Sequence changes in an antibody Fv modeled against amicyanin

Target, amicyanin: MSISDFKFNPATLTVPVGTTVTWTNKDGEPHIIAAKDGSFHSPGMDTNATYSFTFTTAGSYDYICSIHPFMTGTVVVTK

Starting Fv (heavy and light residues are prefixed H: and L:, target residues have no prefix, and each chain is numbered sequentially): VH: QVQLQQSGADLVRPGASVKLSCTASGFTILKKEMHWVKQRPEQGLEWIGRILPVPGNTKYAPKFQDKATLTADTSSNTAYLQLSSLTSEDTAVYYCGRSHQISSWGQGTTLTVSS VL: DIVMTQSQKLMSTSVGDRVSITCKASQIVYEDVAWYQQKPGQSPKPLIYLISNRNTGVPDRFTGSGSGTDFTLTINNVQSDDLADYFCLQSFGGTVTFGAGTKLELK

Predicted structure:
Amino acid sequence: MSISDFKFNPATLTVPVGTTVTWTNKDGEPHIIAAKDGSFHSPGMDTNATYSFTFTTAGSYDYICSIHPFMTGTVVVTK
Amino acid sequence: QVQLQQSGADLVRPGASVKLSCTASGFTILKKEMHWVKQRPEQGLEWIGRILPVPGNTKYAPKFQDKATLTADTSSNTAYLQLSSLTSEDTAVYYCGRSHQISSWGQGTTLTVSS
Amino acid sequence: DIVMTQSQKLMSTSVGDRVSITCKASQIVYEDVAWYQQKPGQSPKPLIYLISNRNTGVPDRFTGSGSGTDFTLTINNVQSDDLADYFCLQSFGGTVTFGAGTKLELK
């Protein structure tokens, strides 16, 4: 996945259980990936920083950039 | 050589409005957070708000939500702070800044609201 | 609103000393903490962003640390040029608040 133009690309990603999702920040501003349910939270991500999370439980995971809360995304994890 | 050049000192009357400017060089404001900060003697630094010129998103400190209006003109690479209904409490130095956690600051603009 | 508290308003030191300036947030602010230096008549100078990253041109003797609600700016081998006011900032959730500042002066 990529973070650019203050958006998560793609905004919704569907993956099977056990998938590791990697975000790369391509913006000139930092971002922080934070799940709304608290299940994952990145450190500060400068330009070109990466963050990865492995989804072990099926479900829908809404997240934001905690610096820019208008930026929203979803990971759908299928059985 | 990132620079933020702010408009000159201004003297205004109570009840008026003023528009302060901050022109960037060495970068485009297009995809950068542009911040505004107020500093009074003995009161320290107060964040007013920030604008992302594209997509035009703004956020304000609650104290300034009815006082300040942030705009930007990407064609002139300039951010603006408009202050309305001026009182003596608005007498301060006003800084613009770029990026999250304000990595570059303008030189400041002194605003004096006359007695 | 998130309050950033710098409990020491004034610290006296000597050239060559190690100084630690503290900042406490009223709630968890994660990594969204920065530090600034300001001298009289000047705009603030950025020192540290995202807790511990030095801004370009900032000497290695400036270090940032902390987590949760407790954050520290450490100045090793204090120089006379380091005598200034120091402010913390938090930017969690896209809102910004500053600490009231700590003045560093010579003994």

All structures and mutational effects described here were inferred from computational predictions, and none was measured.

Trial 1 introduced L:Y30I, and the predicted complex stayed about as stable as before. In CDR-L1, the tyrosine had packed against H41, and isoleucine did the same, suggesting that this contact did not require an aromatic ring. The starting design remained the parent.

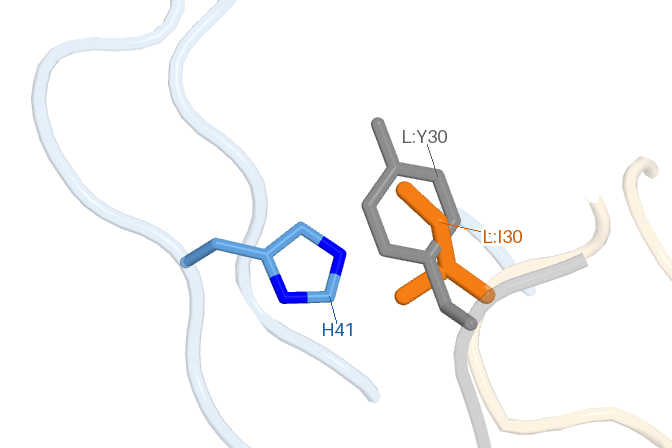
L:Y30I beside H41, with the old side chain in gray, the new one in orange and target residues in blue. The close-ups each come from a single predicted structure, whose polar contacts are dashed; the discussion ignores those that don't recur across predictions.

In trial 2, H:E33D + H:N57L appeared inconsequential for predicted binding. The shorter acid in CDR-H1 kept the hydrogen bond to H68 and stayed near the like charge of E29, but lost its packing and backbone hydrogen bond with that residue. E29 instead gained a salt bridge from H:K32 and a hydrogen bond from H:S99, which may have compensated. In CDR-H2, leucine packed on F70 as asparagine had. Neither mutation was kept.

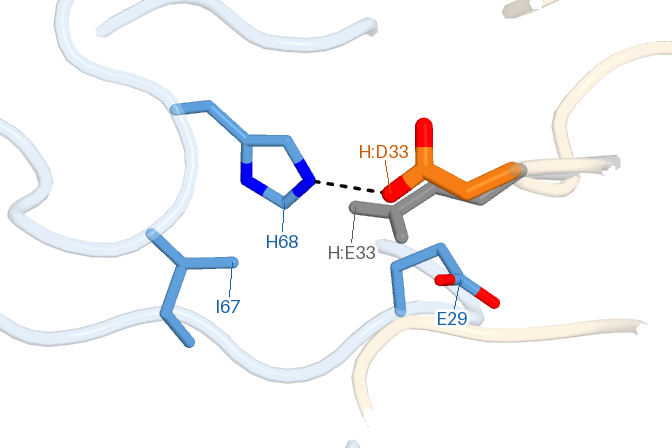
H:E33D with target residues E29, I67 and H68.

The H:L52M variant of trial 3 was predicted to engage the target less strongly than the parent did, and was discarded. This CDR-H2 leucine had packed against F6 and F70, whereas the variant could not be placed reliably on the target. Methionine is also hydrophobic, so the compact, branched shape of leucine may have mattered.

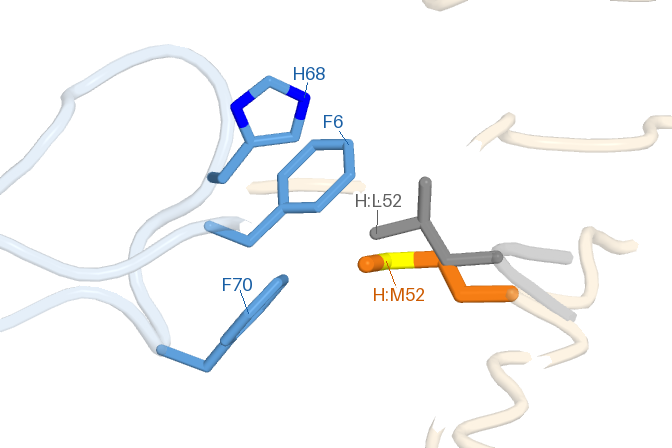
H:L52M with target residues F6, H68 and F70.

When H:L52N was modeled in trial 4, the complex was destabilized, again with no dependable binding geometry. Asparagine is close to leucine in size, but its polar amide was presumably a poor partner for the phenylalanine rings. Leucine was retained.

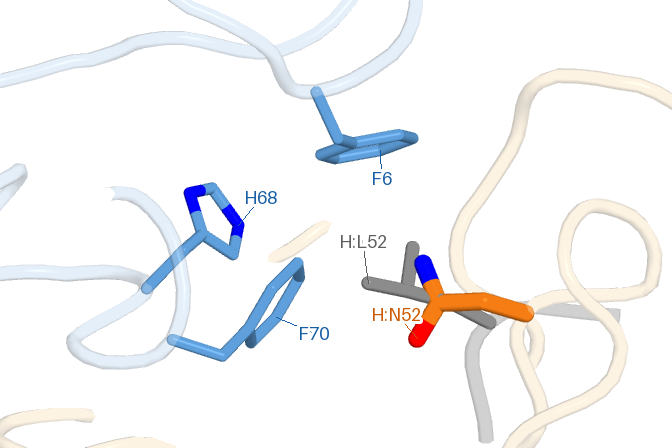
H:L52N with target residues F6, H68 and F70.

In trial 5, H:P55A made for a better predicted binder and became the parent. The CDR-H2 proline had made no consistent target contact, while alanine packed on F70. Neighboring H:V54 also came to rest against F6, although L:Y49 lost its packing on D46. Removing the proline ring may have let the loop settle onto the aromatic patch.

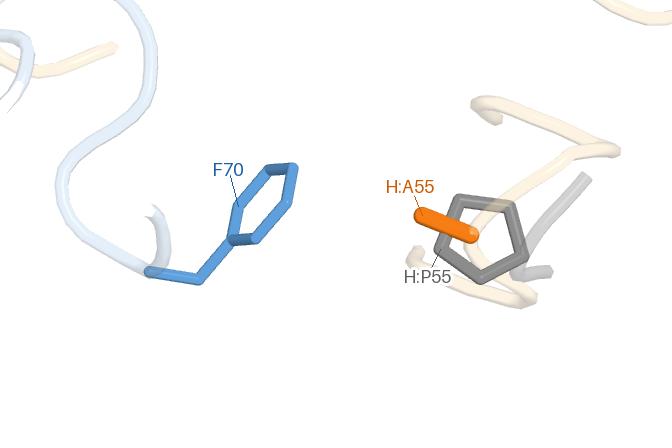
H:P55A with target residue F70.

Trial 6 compared H:L52Y + L:G93E with the parent, and the parent was by far the better predicted binder. The variant had no reliable placement to compare with the leucine's packing on F6 and F70 or the CDR-L3 glycine's backbone hydrogen bond with S66. Either larger side chain could have crowded the interface, but their effects were not separable. Both were dropped.

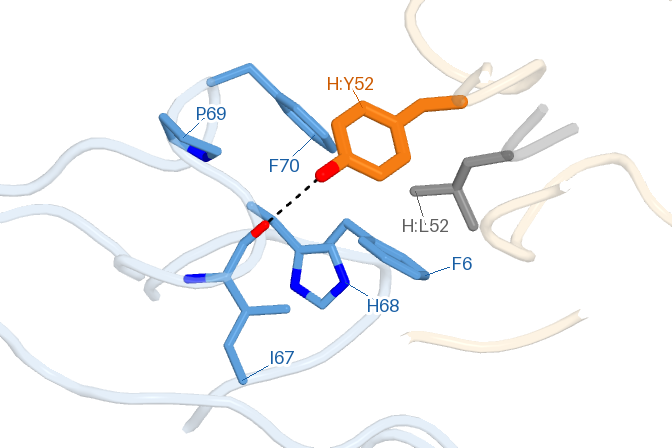
H:L52Y with target residues F6, I67, H68, P69 and F70.

Owing to H:E33Y + L:Y30W in trial 7, the predicted complex weakened greatly, and the pair was rejected. In the parent, H:E33 hydrogen-bonded to E29 and H68 while L:Y30 packed on H41. The variant's position on the target was too uncertain to assign contacts, and this trial alone could not show which bulkier residue was responsible.

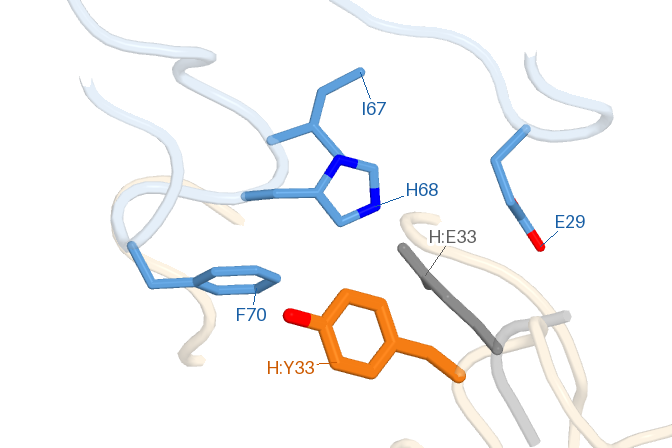
H:E33Y with target residues E29, I67, H68 and F70.

In trial 8, H:E33M + H:S99G + L:F92Y appeared detrimental to predicted binding and was not kept. Methionine merely packed on H68, giving up the glutamate's hydrogen bond there and its contacts with E29, although H:K32 gained a salt bridge to E29. Residue H:99 in CDR-H3 only grazed E29 before and after, and L:92 in CDR-L3 still packed on S66. The lost bond to H68, which aspartate had preserved, was a plausible but unisolated cause.

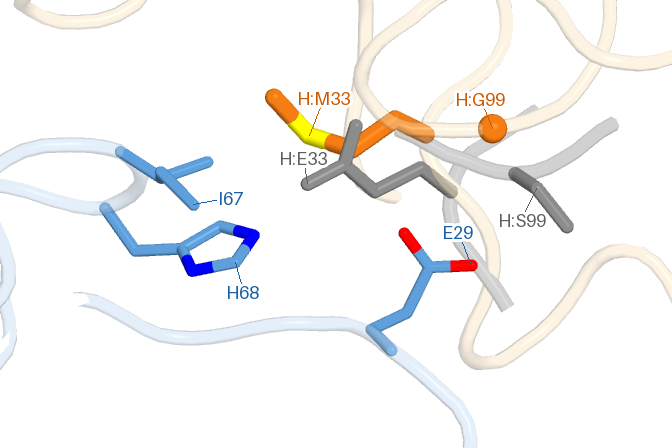
H:E33M + H:S99G with target residues E29, I67 and H68.

The L:Y30W variant of trial 9 was predicted to engage the target about as strongly as the parent, which stayed in place. Tryptophan packed on H41 just as tyrosine and isoleucine had. Its tolerance here pointed to H:E33Y as the likely source of the loss in trial 7.

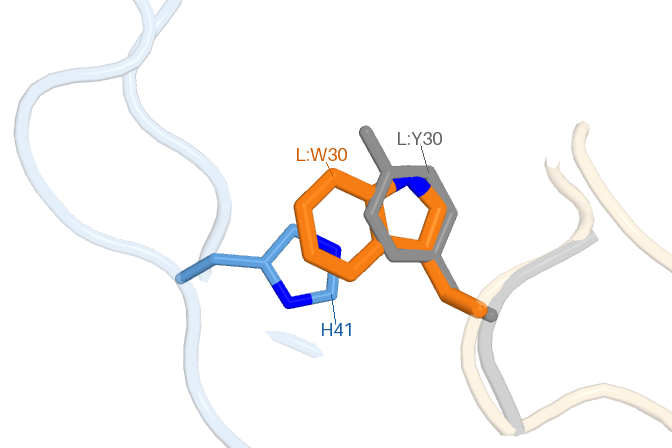
L:Y30W with target residue H41.

When H:V54I + L:Y30W + L:E31D was modeled in trial 10, the complex was stabilized, and all three mutations were carried forward. Isoleucine kept the valine's packing on F6 and extended it to D5. In CDR-L1, tryptophan still packed on H41, while the shorter acid retained contact with P43 and added a hydrogen bond to the G44 backbone. Since L:Y30W had been neutral alone, the gain probably involved one or both of the other mutations.

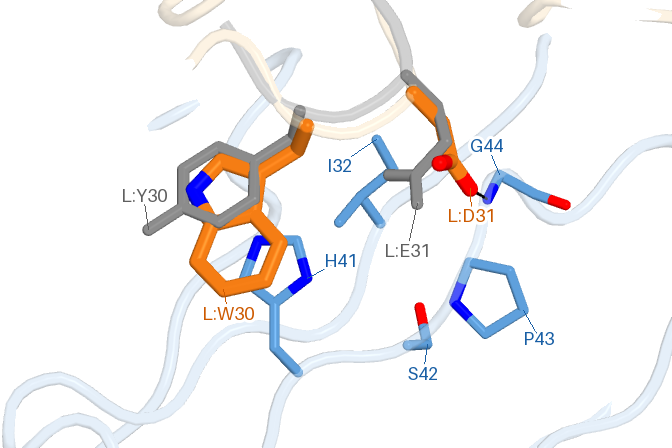
L:E31D + L:Y30W with target residues I32, H41, S42, P43 and G44.

In trial 11, H:A55Y + H:S99D + L:G93T left predicted binding essentially unchanged, and the parent was retained. Tyrosine packed on F70 like alanine and added a hydrogen bond to the D5 backbone, but H:I54 lost its packing on F6 and H:N57 its packing on F70. Aspartate put a like charge near E29, which serine had only brushed. Threonine exchanged the glycine's backbone hydrogen bond with S66 for marginal contact with S66 and P69. Gains and losses may have canceled.

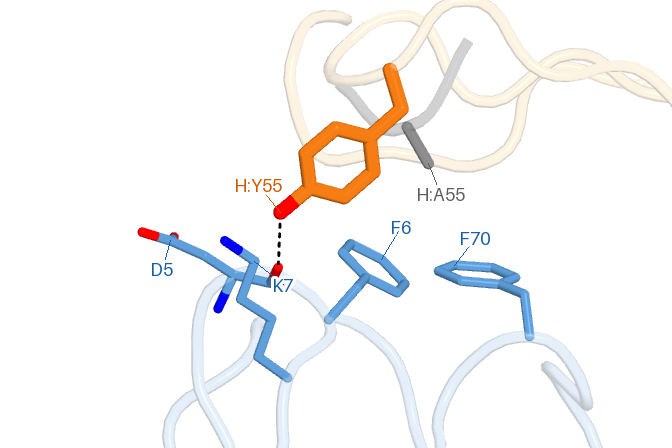
H:A55Y with target residues D5, F6, K7 and F70.

Trial 12 set H:N57D + L:F92Y against the parent, and the better predicted binder was the variant, which replaced it. Aspartate packed on F70 as asparagine had. Tyrosine packed on S66, which the phenylalanine in this parent scarcely reached. That closer fit may have helped, but neither mutation was tested alone.

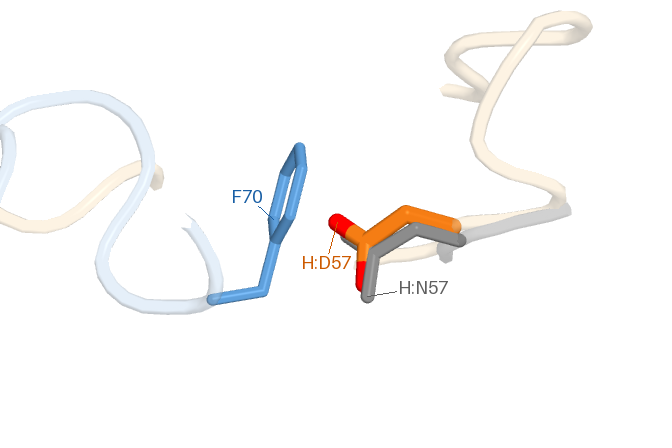
H:N57D with target residue F70.

Owing to L:D32T + L:N55H in trial 13, the predicted complex strengthened, and both mutations were adopted. Position L:32 in CDR-L1 only skimmed I32 and I67 with either side chain, and L:55 in CDR-L2 made no steady target contact before or after. The contacts did not explain the gain, although removing a charge beside hydrophobic isoleucines could have been favorable.

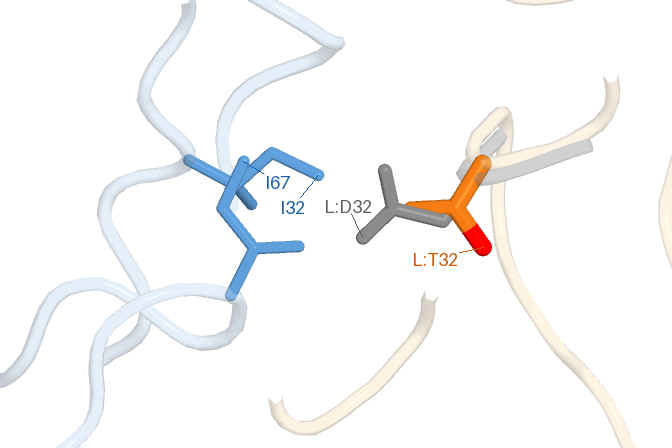
L:D32T with target residues I32 and I67.

In trial 14, L:Y49H appeared to make little difference to predicted binding and was not adopted. Histidine at this framework position preserved the tyrosine's hydrogen bond to D46 but not its packing, while L:N53 gained a hydrogen bond to D46. Either polar ring seemed an adequate partner for the carboxylate.

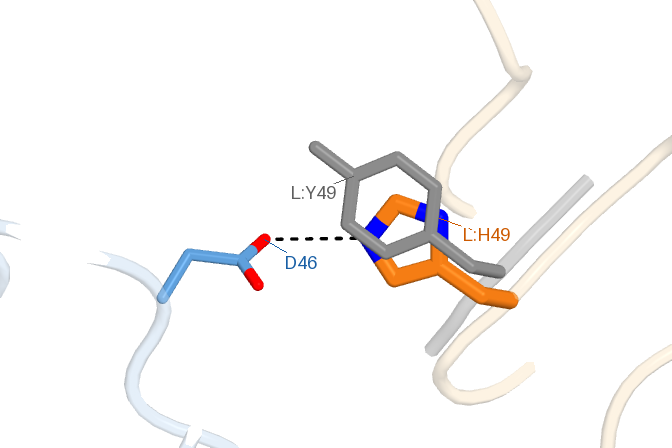
L:Y49H with target residue D46.

The L:I51A variant of trial 15 was predicted to engage the target more strongly than the parent did, and was kept. Neither side chain at this CDR-L2 position made steady contact with the target, but L:Y92 gained a hydrogen bond to H41. The effect was probably indirect, perhaps through a shift in the light-chain loops.

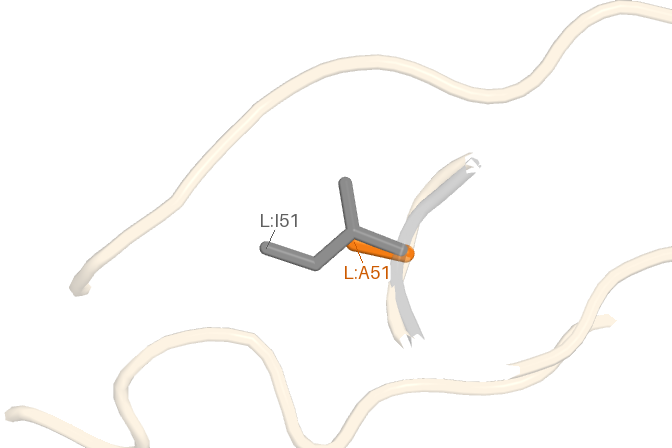
L:I51A, with no target residue near enough to be drawn.

The best design overall was that of trial 15, carrying H:V54I + H:P55A + H:N57D + L:Y30W + L:E31D + L:D32T + L:I51A + L:N55H + L:F92Y. It was predicted to bind far better than the starting design, with a confidently modeled interface.

Final sequence: VH: QVQLQQSGADLVRPGASVKLSCTASGFTILKKEMHWVKQRPEQGLEWIGRILPIAGDTKYAPKFQDKATLTADTSSNTAYLQLSSLTSEDTAVYYCGRSHQISSWGQGTTLTVSS VL: DIVMTQSQKLMSTSVGDRVSITCKASQIVWDTVAWYQQKPGQSPKPLIYLASNRHTGVPDRFTGSGSGTDFTLTINNVQSDDLADYFCLQSYGGTVTFGAGTKLELK

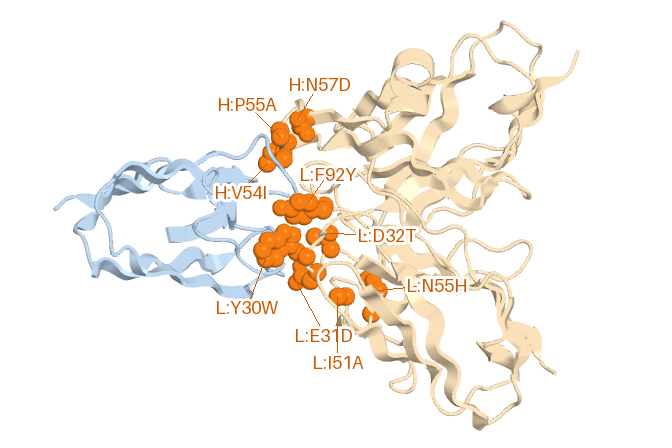
The whole final complex, with the target in pale blue, the binder in pale orange and side chains that differ from the start as orange spheres.

Overall, the predictions favored close hydrophobic packing of CDR-H2 on F6 and F70, with leucine at H:52, a branched aliphatic residue at H:54 and alanine over proline at H:55. Position H:57 accepted varied side chains. They also favored an acid at H:33 able to hydrogen-bond to H68, despite the nearby charge of E29. Around it, H:K31 formed a salt bridge with D5, H:K32 bonded to the G28 backbone, and H:H100 contacted E29, P30 and I67, although these three binder residues were never varied.

On the light chain, the favored design had tryptophan at L:30 and tyrosine at L:92 hydrogen-bonding to H41, aspartate at L:31 reaching the G44 backbone, a hydrogen-bonding ring at L:49 for D46, and glycine at L:93 pairing with the S66 backbone. At the margins, the predictions favored alanine at L:51 and the combination of L:T32 and L:H55. They argued against replacing H:L52 with a flexible, polar or possibly bulkier residue and, less directly, against methionine or tyrosine at H:33.